# An antibody Fv against nuclear transport factor 2

The Fv covers a mixed surface of *Dictyostelium discoideum* nuclear transport factor 2: the end of a helix, the proline-containing loop after it, and neighbouring strands and loops where hydrophobic side chains lie among charged ones.

Target sequence: MQSVDPQVVGVGKQFVEHYYGIFDSNRAGLTQIYQQQTTLTWEGKFLSGADAIVKHIVELPFQQTNRKINSIDCQQTYQPGIMITVTGTLIIDGEAKNQLKFVQVFNLASNNGSFLLINDFFRLVLD

Starting design: VH: QVQLVQSGAEVKKPGASVKVSCKAFGYTFTNSFIHWVRQAPGQGLEWVGWISPNSGDTRYAQKFQGRVTMTRDTSISTAYMELSRLRSDDTAVYYCARVTVRGGGFSFSWGQGTMVTVSS VL: DIQMTQSPSSVSASVGDRVTIACQASQYIKSFLNWYQQRPGKAPQLLIYKASNLQSGVPSRFSGSGSGTDFTLTINSLQPEDFATYYCQQLVFLPATFGGGTKLEIK

The predicted pose of the binder on its target:
């Protein structure tokens, strides 16, 4: 039976919990996570660099998000690093009838004992 | 049903200030931004800014920076927009709005509008 | 800021005609484009959300299409109540921005 290294899964899950903890509480705080070399594709719009990415996230037209994570899949990459795929649902502005399905992919690069976010892909999933 | 009910029409002289109110019904007032948009007679729509009723934080379009102040009173579920140093080109209908999510899209639900007329 | 360019600025048409209104965004907005109808003295009313989805209660003679930067509102077989001003809008990235409007007038 093949399996992903538990340490890789542990790091990936901790990153996801940290990222969404900041996003859902105070998304301007994502300046702590996004780097100058990071790219984000948000619903097909390509953004490069921490300033552009955080500006985009802060300028979304709604106030708050709450989410339920359905799955987190992690794999080690040859970069080296960790690729993470997240699926879940979002509630916008506390309206339970307004649930949105999403997928997000994070690519973390290993850097001297830590991990840096390099690539980020976000999509709303249509029913 | 979400509903935004605004204060009545105002007539002001140049140099004065106006404060428009927007009372929210049908949802938890503190959960959503209140957006403000204006429309000069015969003209298009222009975003003014938003207020977070939860925190009181605001964001204004650059054009209005320094002249607009948005506030709220959470005890009566009401947002306010005050525009100072009025000029004749501030004559417009001022709308409050809330974001509504539909099928992965975002749109405004609008108040009925408040006409503000600035004349000598 | 994302500029929304709407054309034409006005259209004269007869009941029963087909009318097409164009909207162009200055940046990629995928399908996050709304269409509103506004009657004189009234607030804008949502017609179409996310480029092509009809709001509840909107007649099927209205349709929307497009993605990316180029979008179209089509009204088939105009009715007397359709003579109004139409606006496109993006509301993905603040500031929210609107097209300049298309006034649809009876010929």
């Amino acid at each position: 039976m093949q399996s992903v290294d538990p340490q890789v899964v542990g790091v990936g899950k901790q990153f996801v919990e940290h990222y969404y903890g900041i996003f859902d509480s105070n998304r301007a705080g994502l300046t702590q996570i996004y780097q100058q070399q990071t790219t984000l594709t948000w619903e097909g719009k390509f953004l490069s660099g921490a300033d552009a990415i955080v500006k985009h996230i802060v300028e979304l037209p709604f106030q708050q998000t709450n989410r339920k994570i359905n799955s987190i899949d992690c794999q080690q990459t040859y970069q080296p690093g960790i690729m993470i795929t997240v699926t879940g649902t979002l509630i916008i502005d506390g309206e339970a009838k307004n649930q949105l399905k999403f997928v997000q992919v994070f690519n973390l690069a290993s850097n001297n004992g830590s991990f840096l976010l390099i690539n980020d892909f976000f999509r709303l999933v249509l029913d | 049903q979400v509903q935004l009910v605004q204060s009545g029409a105002e007539v002001k002289k140049p140099g004065a200030s106006v404060k428009v109110s927007c009372k929210a019904f049908g949802y938890t007032f503190t959960n959503s931004f209140i957006h403000w948009v204006r429309q000069a007679p015969g003209q298009g729509l222009e975003w003014v800014g938003w207020i977070s009723p939860n925190s009181g934080d605001t964001r204004y379009a650059q054009k209005f920076q320094g002249r607009v102040t948005m506030t709220r009173d959470t005890s009566i579920s009401t947002a306010y927009m005050e525009l100072s140093r009025l000029r004749s080109d501030d004559t417009a209908v001022y709308y409050c709005a809330r974001v509504t999510v539909r099928g992965g899209g975002f749109s405004f639900s609008w108040g009925q509008g408040t006409m503000v007329t600035v004349s000598s | 800021d994302i500029q929304m360019t709407q054309s034409p600025s006005s259209v004269s048409a007869s009941v029963g005609d087909r009318v097409t209104i164009a909207c162009q965004a200055s940046q990629y907005i995928k399908s996050f484009l709304n269409w509103y109808q506004q009657r004189p003295g009234k607030a804008p009313q949502l017609l179409i959300y996310k480029a092509s989805n009809l709001q509840s209660g909107v007649p099927s003679r209205f349709s929307g299409s497009g993605s990316g930067t180029d979008f179209t509102l089509t009204i088939n077989s105009l009715q007397p109540e359709d003579f109004a001003t139409y606006y496109c809008q993006q509301l993905v990235f603040l500031p929210a921005t609107f097209g300049g409007g298309t006034k649809l007038e009876i010929k």

All structures and binding effects described here are predicted rather than measured. Numbering runs sequentially along each chain, without an antibody scheme, and binder residues are labelled VH or VL.

## 1. VH V101E

VH V101, in CDR-H3, rests against target I92, N98 and L100. For its replacement by glutamate, the predicted binding verdict is favorable, and this becomes the working design. Glutamate keeps only target L100, while VH F106 gains target P61. These contacts do not clearly explain the improvement.

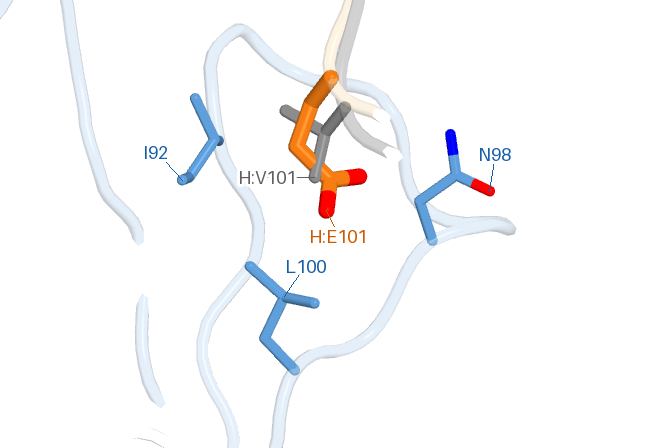
VH V101E, with the old side chain gray, the new one orange, and target I92, N98 and L100 blue. Throughout, dashed lines are the polar contacts of just the one model drawn; the text follows the consensus of the predictions, so the two can differ.

## 2. VH P53Y and V99T

VH P53 in CDR-H2 grazes target Q63, and VH V99 in CDR-H3 lies against target P61. Predicted affinity for this pair is severely compromised. The Fv cannot be placed reliably, so crowding by tyrosine and misplaced polarity from threonine are only possible causes.

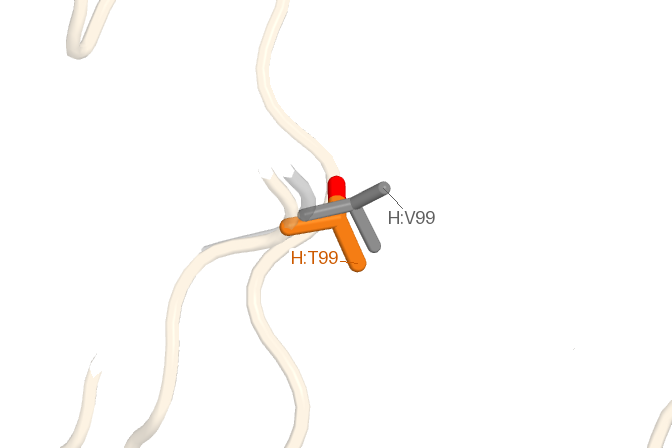
VH V99T, with the old binder laid onto the new pose and no target residue close enough to draw.

## 3. VL Y28H and F93W

VL Y28 in CDR-L1 contacts target G44 and K45, while VL F93 in CDR-L3 contacts target K45 and H56. Incorporating both replacements is expected to boost affinity, and they carry forward. Histidine makes no steady contact, tryptophan adds target E59, and VH S32 gains a hydrogen bond to target D93. The larger ring may help, but its effect is not isolated.

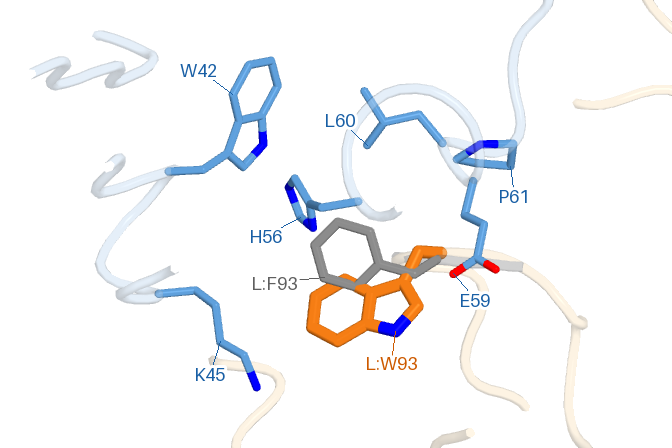
VL F93W among target W42, K45, H56, E59, L60 and P61.

## 4. VH R98Y and G103F, VL Q27E

In CDR-H3, VH R98 forms a salt bridge with target E95, and VH G103 skims target L100 and L126. VL Q27 in CDR-L1 hydrogen-bonds to target K45. This candidate is worth a look because it greatly impairs predicted binding. No dependable complex emerges. Tyrosine cannot maintain the salt bridge, though either other replacement could also be responsible.

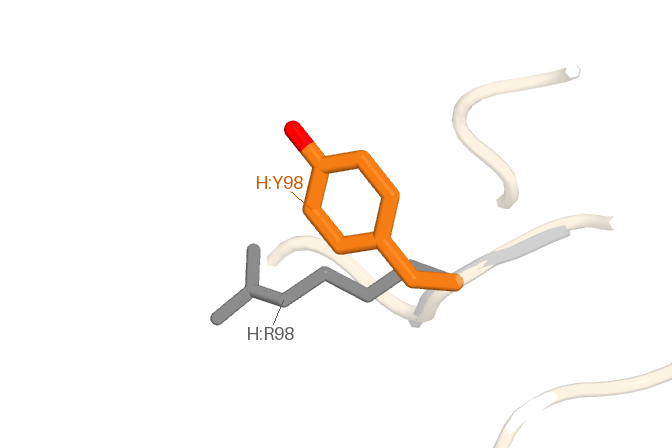
VH R98Y, with the old binder overlaid on the new pose and no target residue within drawing range.

## 5. VH N31Y, VL W93N

VH N31 in CDR-H1 touches target D93 and hydrogen-bonds through its backbone to target Q63. VL W93 covers target K45, H56 and E59. Looking at these replacements, the computed verdict is strongly unfavorable.

Tyrosine keeps those contacts and adds target Q64 and G94, while the new asparagine hydrogen-bonds to target H56. VH S32 and H35 lose their hydrogen bonds to the target. The new polar contacts may be poor compensation for the lost tryptophan surface.

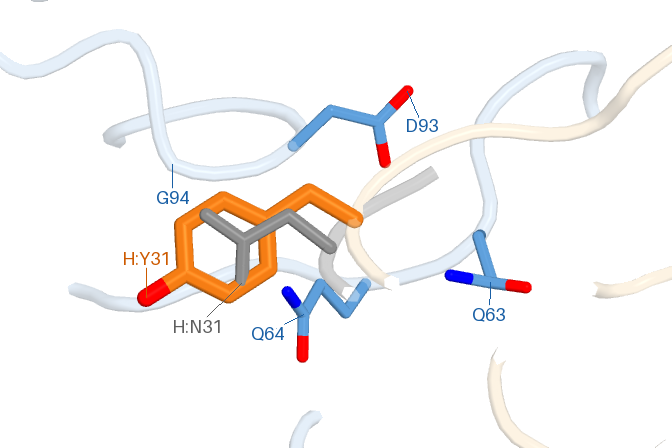
VH N31Y beside target Q63, Q64, D93 and G94.

## 6. VH F33Y, VL L94V

VH F33 in CDR-H1 lies along target P61, F62 and Q63. VL L94 in CDR-L3 touches target E59, L60 and P61, with a backbone-to-backbone hydrogen bond to the glutamate. Modelled affinity for the pair is compromised. Tyrosine keeps the ring's contacts, and valine keeps the hydrogen bond but loses target L60, suggesting that it is too short.

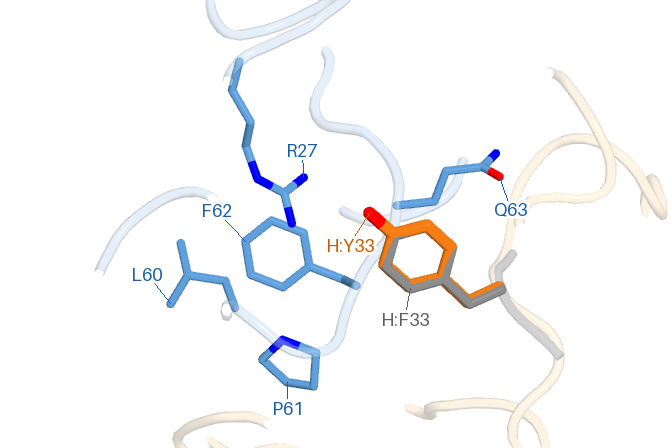
VH F33Y with target R27, L60, P61, F62 and Q63.

## 7. VH G104F and F106I

Within CDR-H3, VH G104 brushes target L100 and L124, and VH F106 sits against target P61, F62 and I92. Incorporating these replacements is predicted to reduce affinity sharply. The binding geometry is uncertain. Bulk at the glycine may distort the loop, and isoleucine may not fill the ring's space.

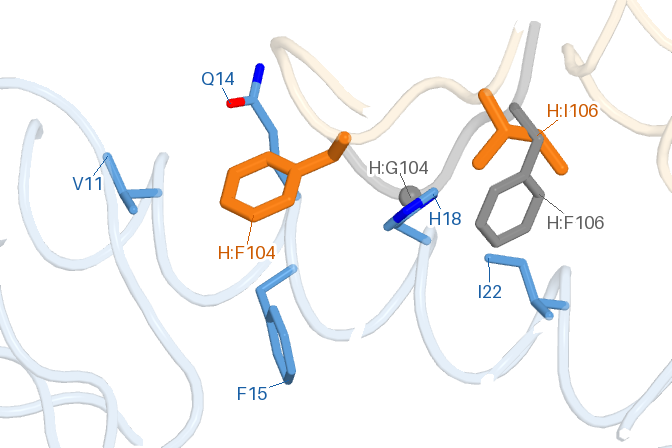
VH G104F and F106I, with the old binder laid onto the new pose near target V11, Q14, F15, H18 and I22.

## 8. VH G103I, VL V92Y and W93E

VH G103 only skirts target L100 and L126, as VL V92 in CDR-L3 does target L60 and P61. VL W93 contacts target K45, H56 and E59. The combination merits attention because it badly impairs computed binding.

Isoleucine adds no contact, and tyrosine reaches target K45. Glutamate forms a salt bridge with that lysine but sits near target E59, where repulsion may offset the benefit. VH H35 and V99 also lose their contacts with target P61.

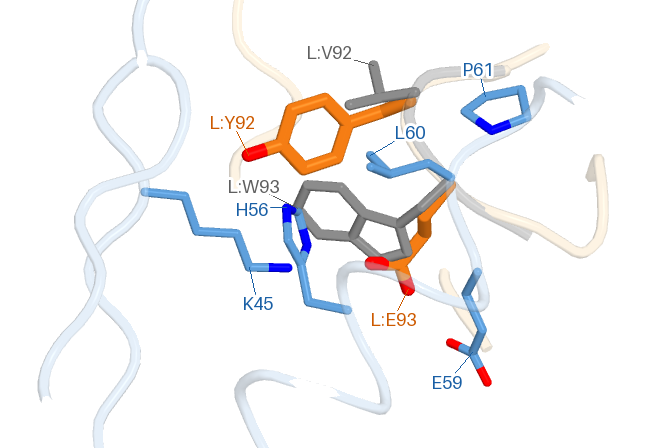
VL W93E and V92Y with target K45, H56, E59, L60 and P61.

## 9. VH S52N, VL W93F

VH S52 in CDR-H2 hydrogen-bonds to target Q63, and VL W93 spans target K45, H56 and E59. The predicted verdict on replacing both is strongly unfavorable, with no trustworthy placement of the Fv. Phenylalanine is accommodated in the starting design, so suspicion falls more on asparagine, which may be too long for the serine's hydrogen bond.

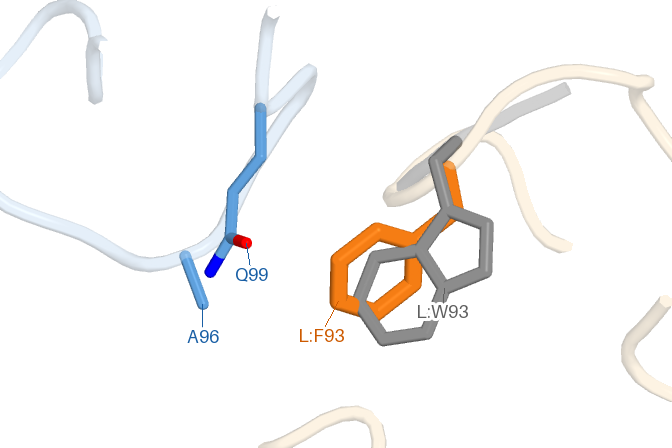
VL W93F, with the old binder overlaid on the new pose near target A96 and Q99.

## 10. VH T58A, VL L91G and W93F

VH T58 in CDR-H2 has no steady target contact. In CDR-L3, VL L91 touches target P61, and VL W93 touches target K45, H56 and E59. Expected affinity for this candidate is heavily compromised, and its docking is unresolved. Glycine removes a hydrophobic side chain and may loosen the loop, but the three effects cannot be separated.

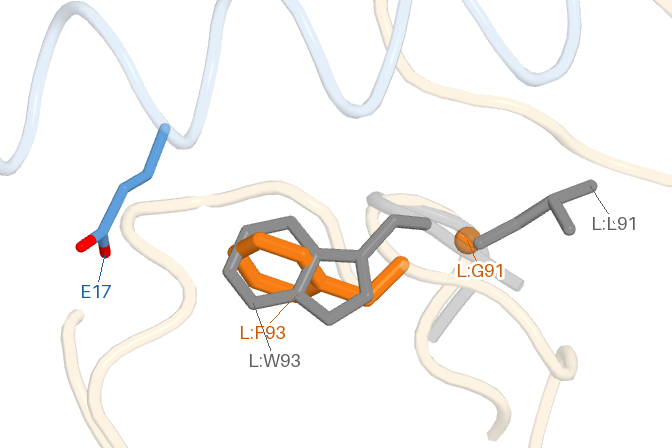
VL W93F and L91G, with the old binder laid onto the new pose near target E17.

## 11. VH F33T and V99Y

VH F33 and V99 both meet target P61, and the ring also covers target F62 and Q63. Incorporating the pair is computed to reduce affinity greatly. No reliable structure is available to explain this, although shrinking one side chain and enlarging the other could spoil the fit around the proline.

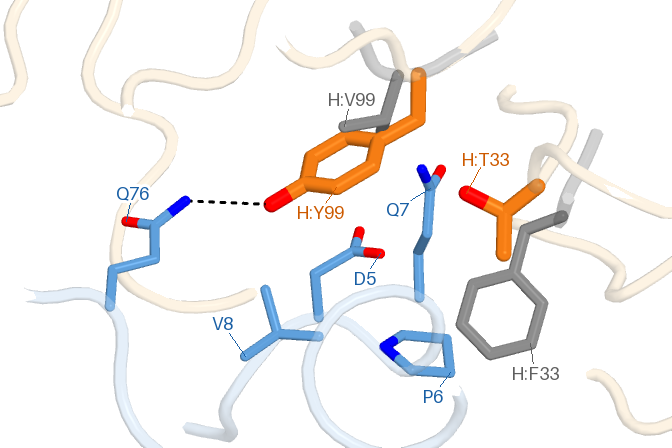
VH F33T and V99Y, with the old binder overlaid on the new pose near target D5, P6, Q7, V8 and Q76.

## 12. VH F33Y, VL L94S

VH F33 contacts target P61 through Q63, and VL L94 contacts target E59 through P61. This pair is notable because it severely impairs predicted binding. The pose is uncertain, but candidate 6 has the same tyrosine and suffers less, suggesting that VL 94 needs hydrophobic bulk that serine lacks.

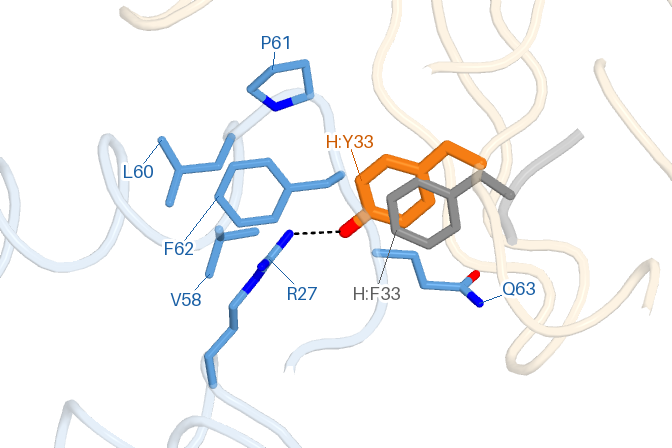
VH F33Y with target R27, V58 and L60 through Q63.

## 13. VH S52N and G103D

VH S52 hydrogen-bonds to target Q63, while VH G103 lies at the fringe of target L100 and L126. Looking at the two replacements, the modelled verdict is strongly unfavorable. The Fv finds no convincing orientation. Asparagine may disturb the hydrogen bond, and aspartate may be ill suited to the nearby leucines.

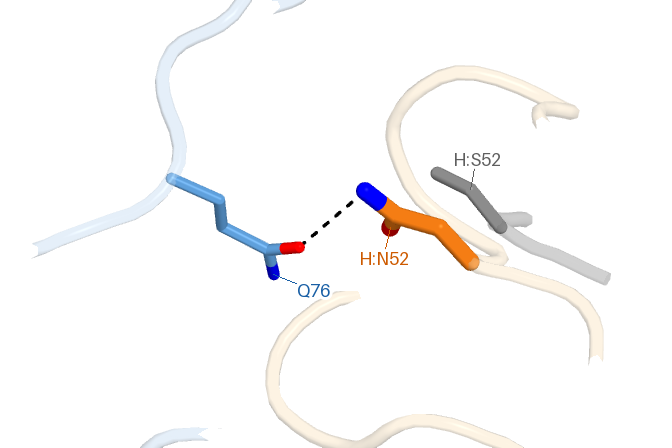
VH S52N, with the old binder laid onto the new pose near target Q76.

## 14. VH S52N and E101V, VL L91N

VH S52 bonds to target Q63, VH E101 now touches target I92 and L100, and VL L91 meets target P61. Predicted affinity for this set is severely compromised, and new contacts cannot be assigned. The valine is accommodated in the starting design, which makes the two asparagines likelier causes.

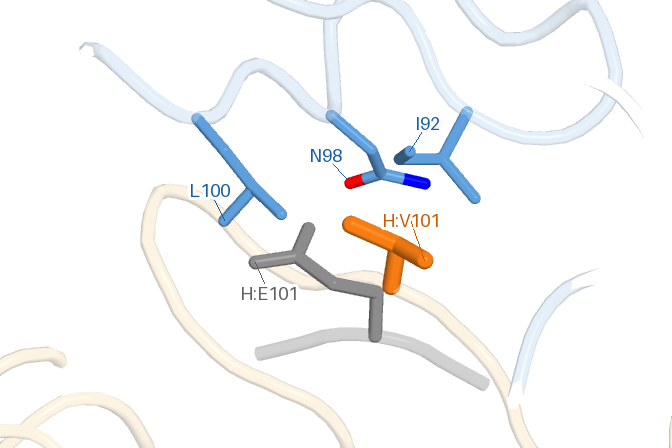
VH E101V with target I92, N98 and L100.

## 15. VH H35I and S52L

VH H35 in CDR-H1 hydrogen-bonds to the backbone of target P61, and VH S52 to target Q63. Incorporating both replacements is expected to reduce affinity steeply. Neither new side chain can form a hydrogen bond, a plausible cause that the poorly defined complex cannot confirm.

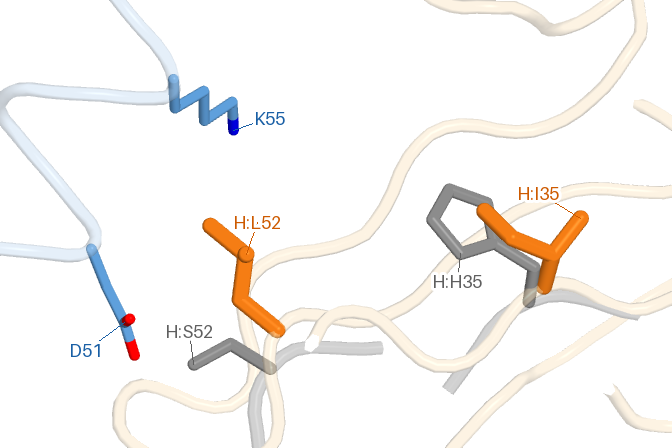
VH S52L and H35I, with the old binder overlaid on the new pose near target D51 and K55.

## 16. VL K30S, V92F and W93L

VL K30 in CDR-L1 forms a salt bridge with target E43 but lies near the positive target R123. VL V92 grazes target L60 and P61, and VL W93 covers target K45, H56 and E59. This candidate is worth a look because it improves predicted binding, and it becomes the working design.

Serine hydrogen-bonds to the backbone of target E43. Phenylalanine meets target W42, K45 and H56, while leucine meets target H56, E59 and L60. Broader packing and relief of charge repulsion may together outweigh the lost salt bridge and the hydrogen bonds lost by VH S32 and H35.

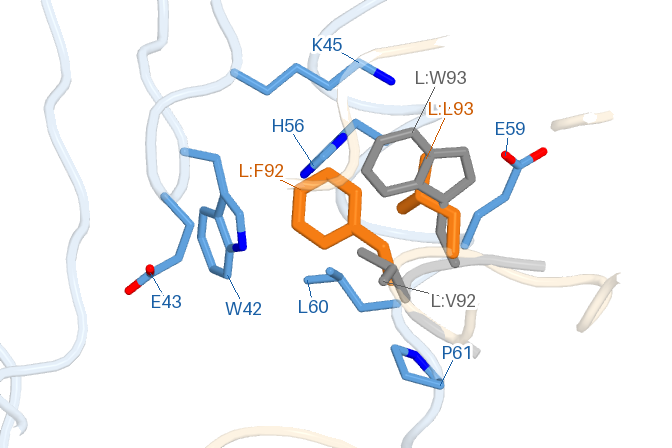
VL W93L and V92F among target W42, E43, K45, H56, E59, L60 and P61.

## 17. VH F33Y, VL H28Y

VH F33 rests along target P61 through Q63, and VL H28 now touches target G44 and K45. The predicted verdict on this pair is neutral, so the working design stands. Both tyrosines keep those contacts. VL Y28 gains a hydrogen bond to the backbone of target E43 as VL S30 loses one, perhaps an even exchange. Other gains, including a salt bridge from VH R59 to target E59, bring no net benefit.

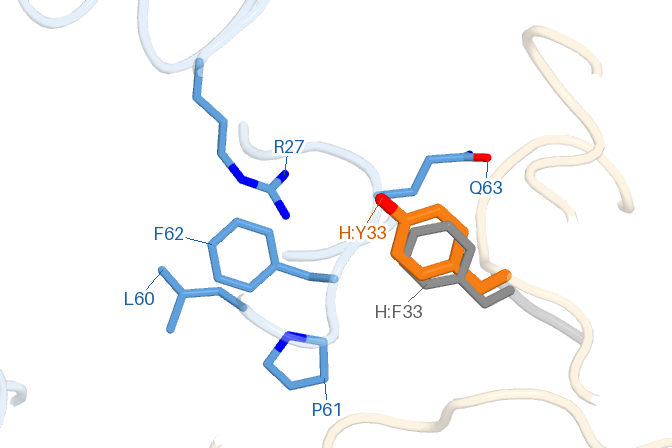
VH F33Y beside target R27 and L60 through Q63.

## 18. VH F33Y and E101V

VH F33 contacts target P61, F62 and Q63, while VH E101 touches only target L100. Computed affinity for this pair is improved, and both replacements carry forward.

Valine reaches target I92, N98 and L100, and VH F106 gains target L100, though the tyrosine and VL L91 lose target P61. Fuller hydrophobic packing may contribute. However, the opposite replacement is favored in candidate 1, so any advantage of valine appears to depend on the tyrosine or the altered VL loops.

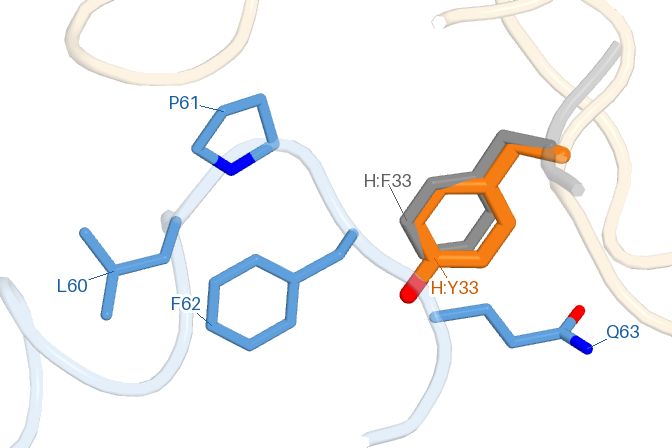
VH F33Y with target L60, P61, F62 and Q63.

## What this target wants from a binder

Candidate 18 ranks highest, with a confidently modelled interface and far better predicted binding than the start. It differs from the start by VH F33Y and VL Y28H, K30S, V92F and F93L.

Final design: VH: QVQLVQSGAEVKKPGASVKVSCKAFGYTFTNSYIHWVRQAPGQGLEWVGWISPNSGDTRYAQKFQGRVTMTRDTSISTAYMELSRLRSDDTAVYYCARVTVRGGGFSFSWGQGTMVTVSS VL: DIQMTQSPSSVSASVGDRVTIACQASQHISSFLNWYQQRPGKAPQLLIYKASNLQSGVPSRFSGSGSGTDFTLTINSLQPEDFATYYCQQLFLLPATFGGGTKLEIK

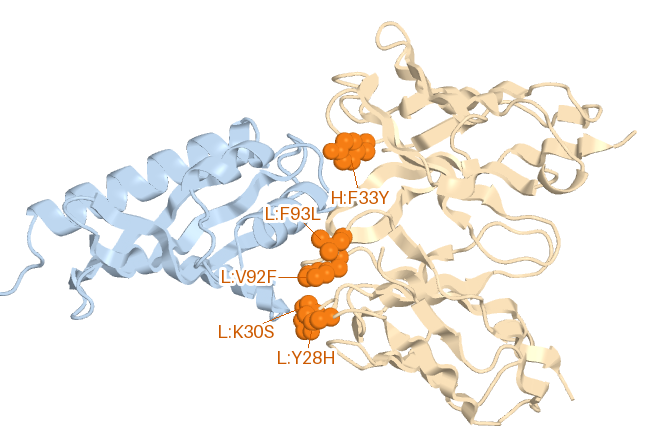
The final complex, with the target pale blue, the binder pale orange, and side chains that differ from the start as orange spheres.

The predictions favor hydrophobic cover over target L60, P61 and F62, supplied by aromatic rings at VH 33 and 106 and leucine at VL 94. Next to this patch, target Q63 takes hydrogen bonds from the backbones of VH T30 and N31 and from the small VH S52, while VH R98 pairs with target E95. VH 101 faces target I92 and L100, and accepts valine or glutamate depending on context.

In VL, the favored combination is an aromatic ring at 92 against target W42 and K45, leucine at 93 along the helix end, and a small neutral polar residue at 30 beside target E43. VL Q27, H28 and F32 complete the cover of target E43 through K45.

The predictions argue against larger residues at VH 52, bulk or charge at VH G103, bulk at VH G104, and smaller or polar replacements for VL L91 and L94. Candidates that replace VH V99 or put asparagine or glutamate at VL 93 also fare poorly. These warnings come from combined replacements, so each is provisional for any single position. Added hydrogen bonds or salt bridges do not reliably improve predicted binding, especially when they come at the expense of hydrophobic packing.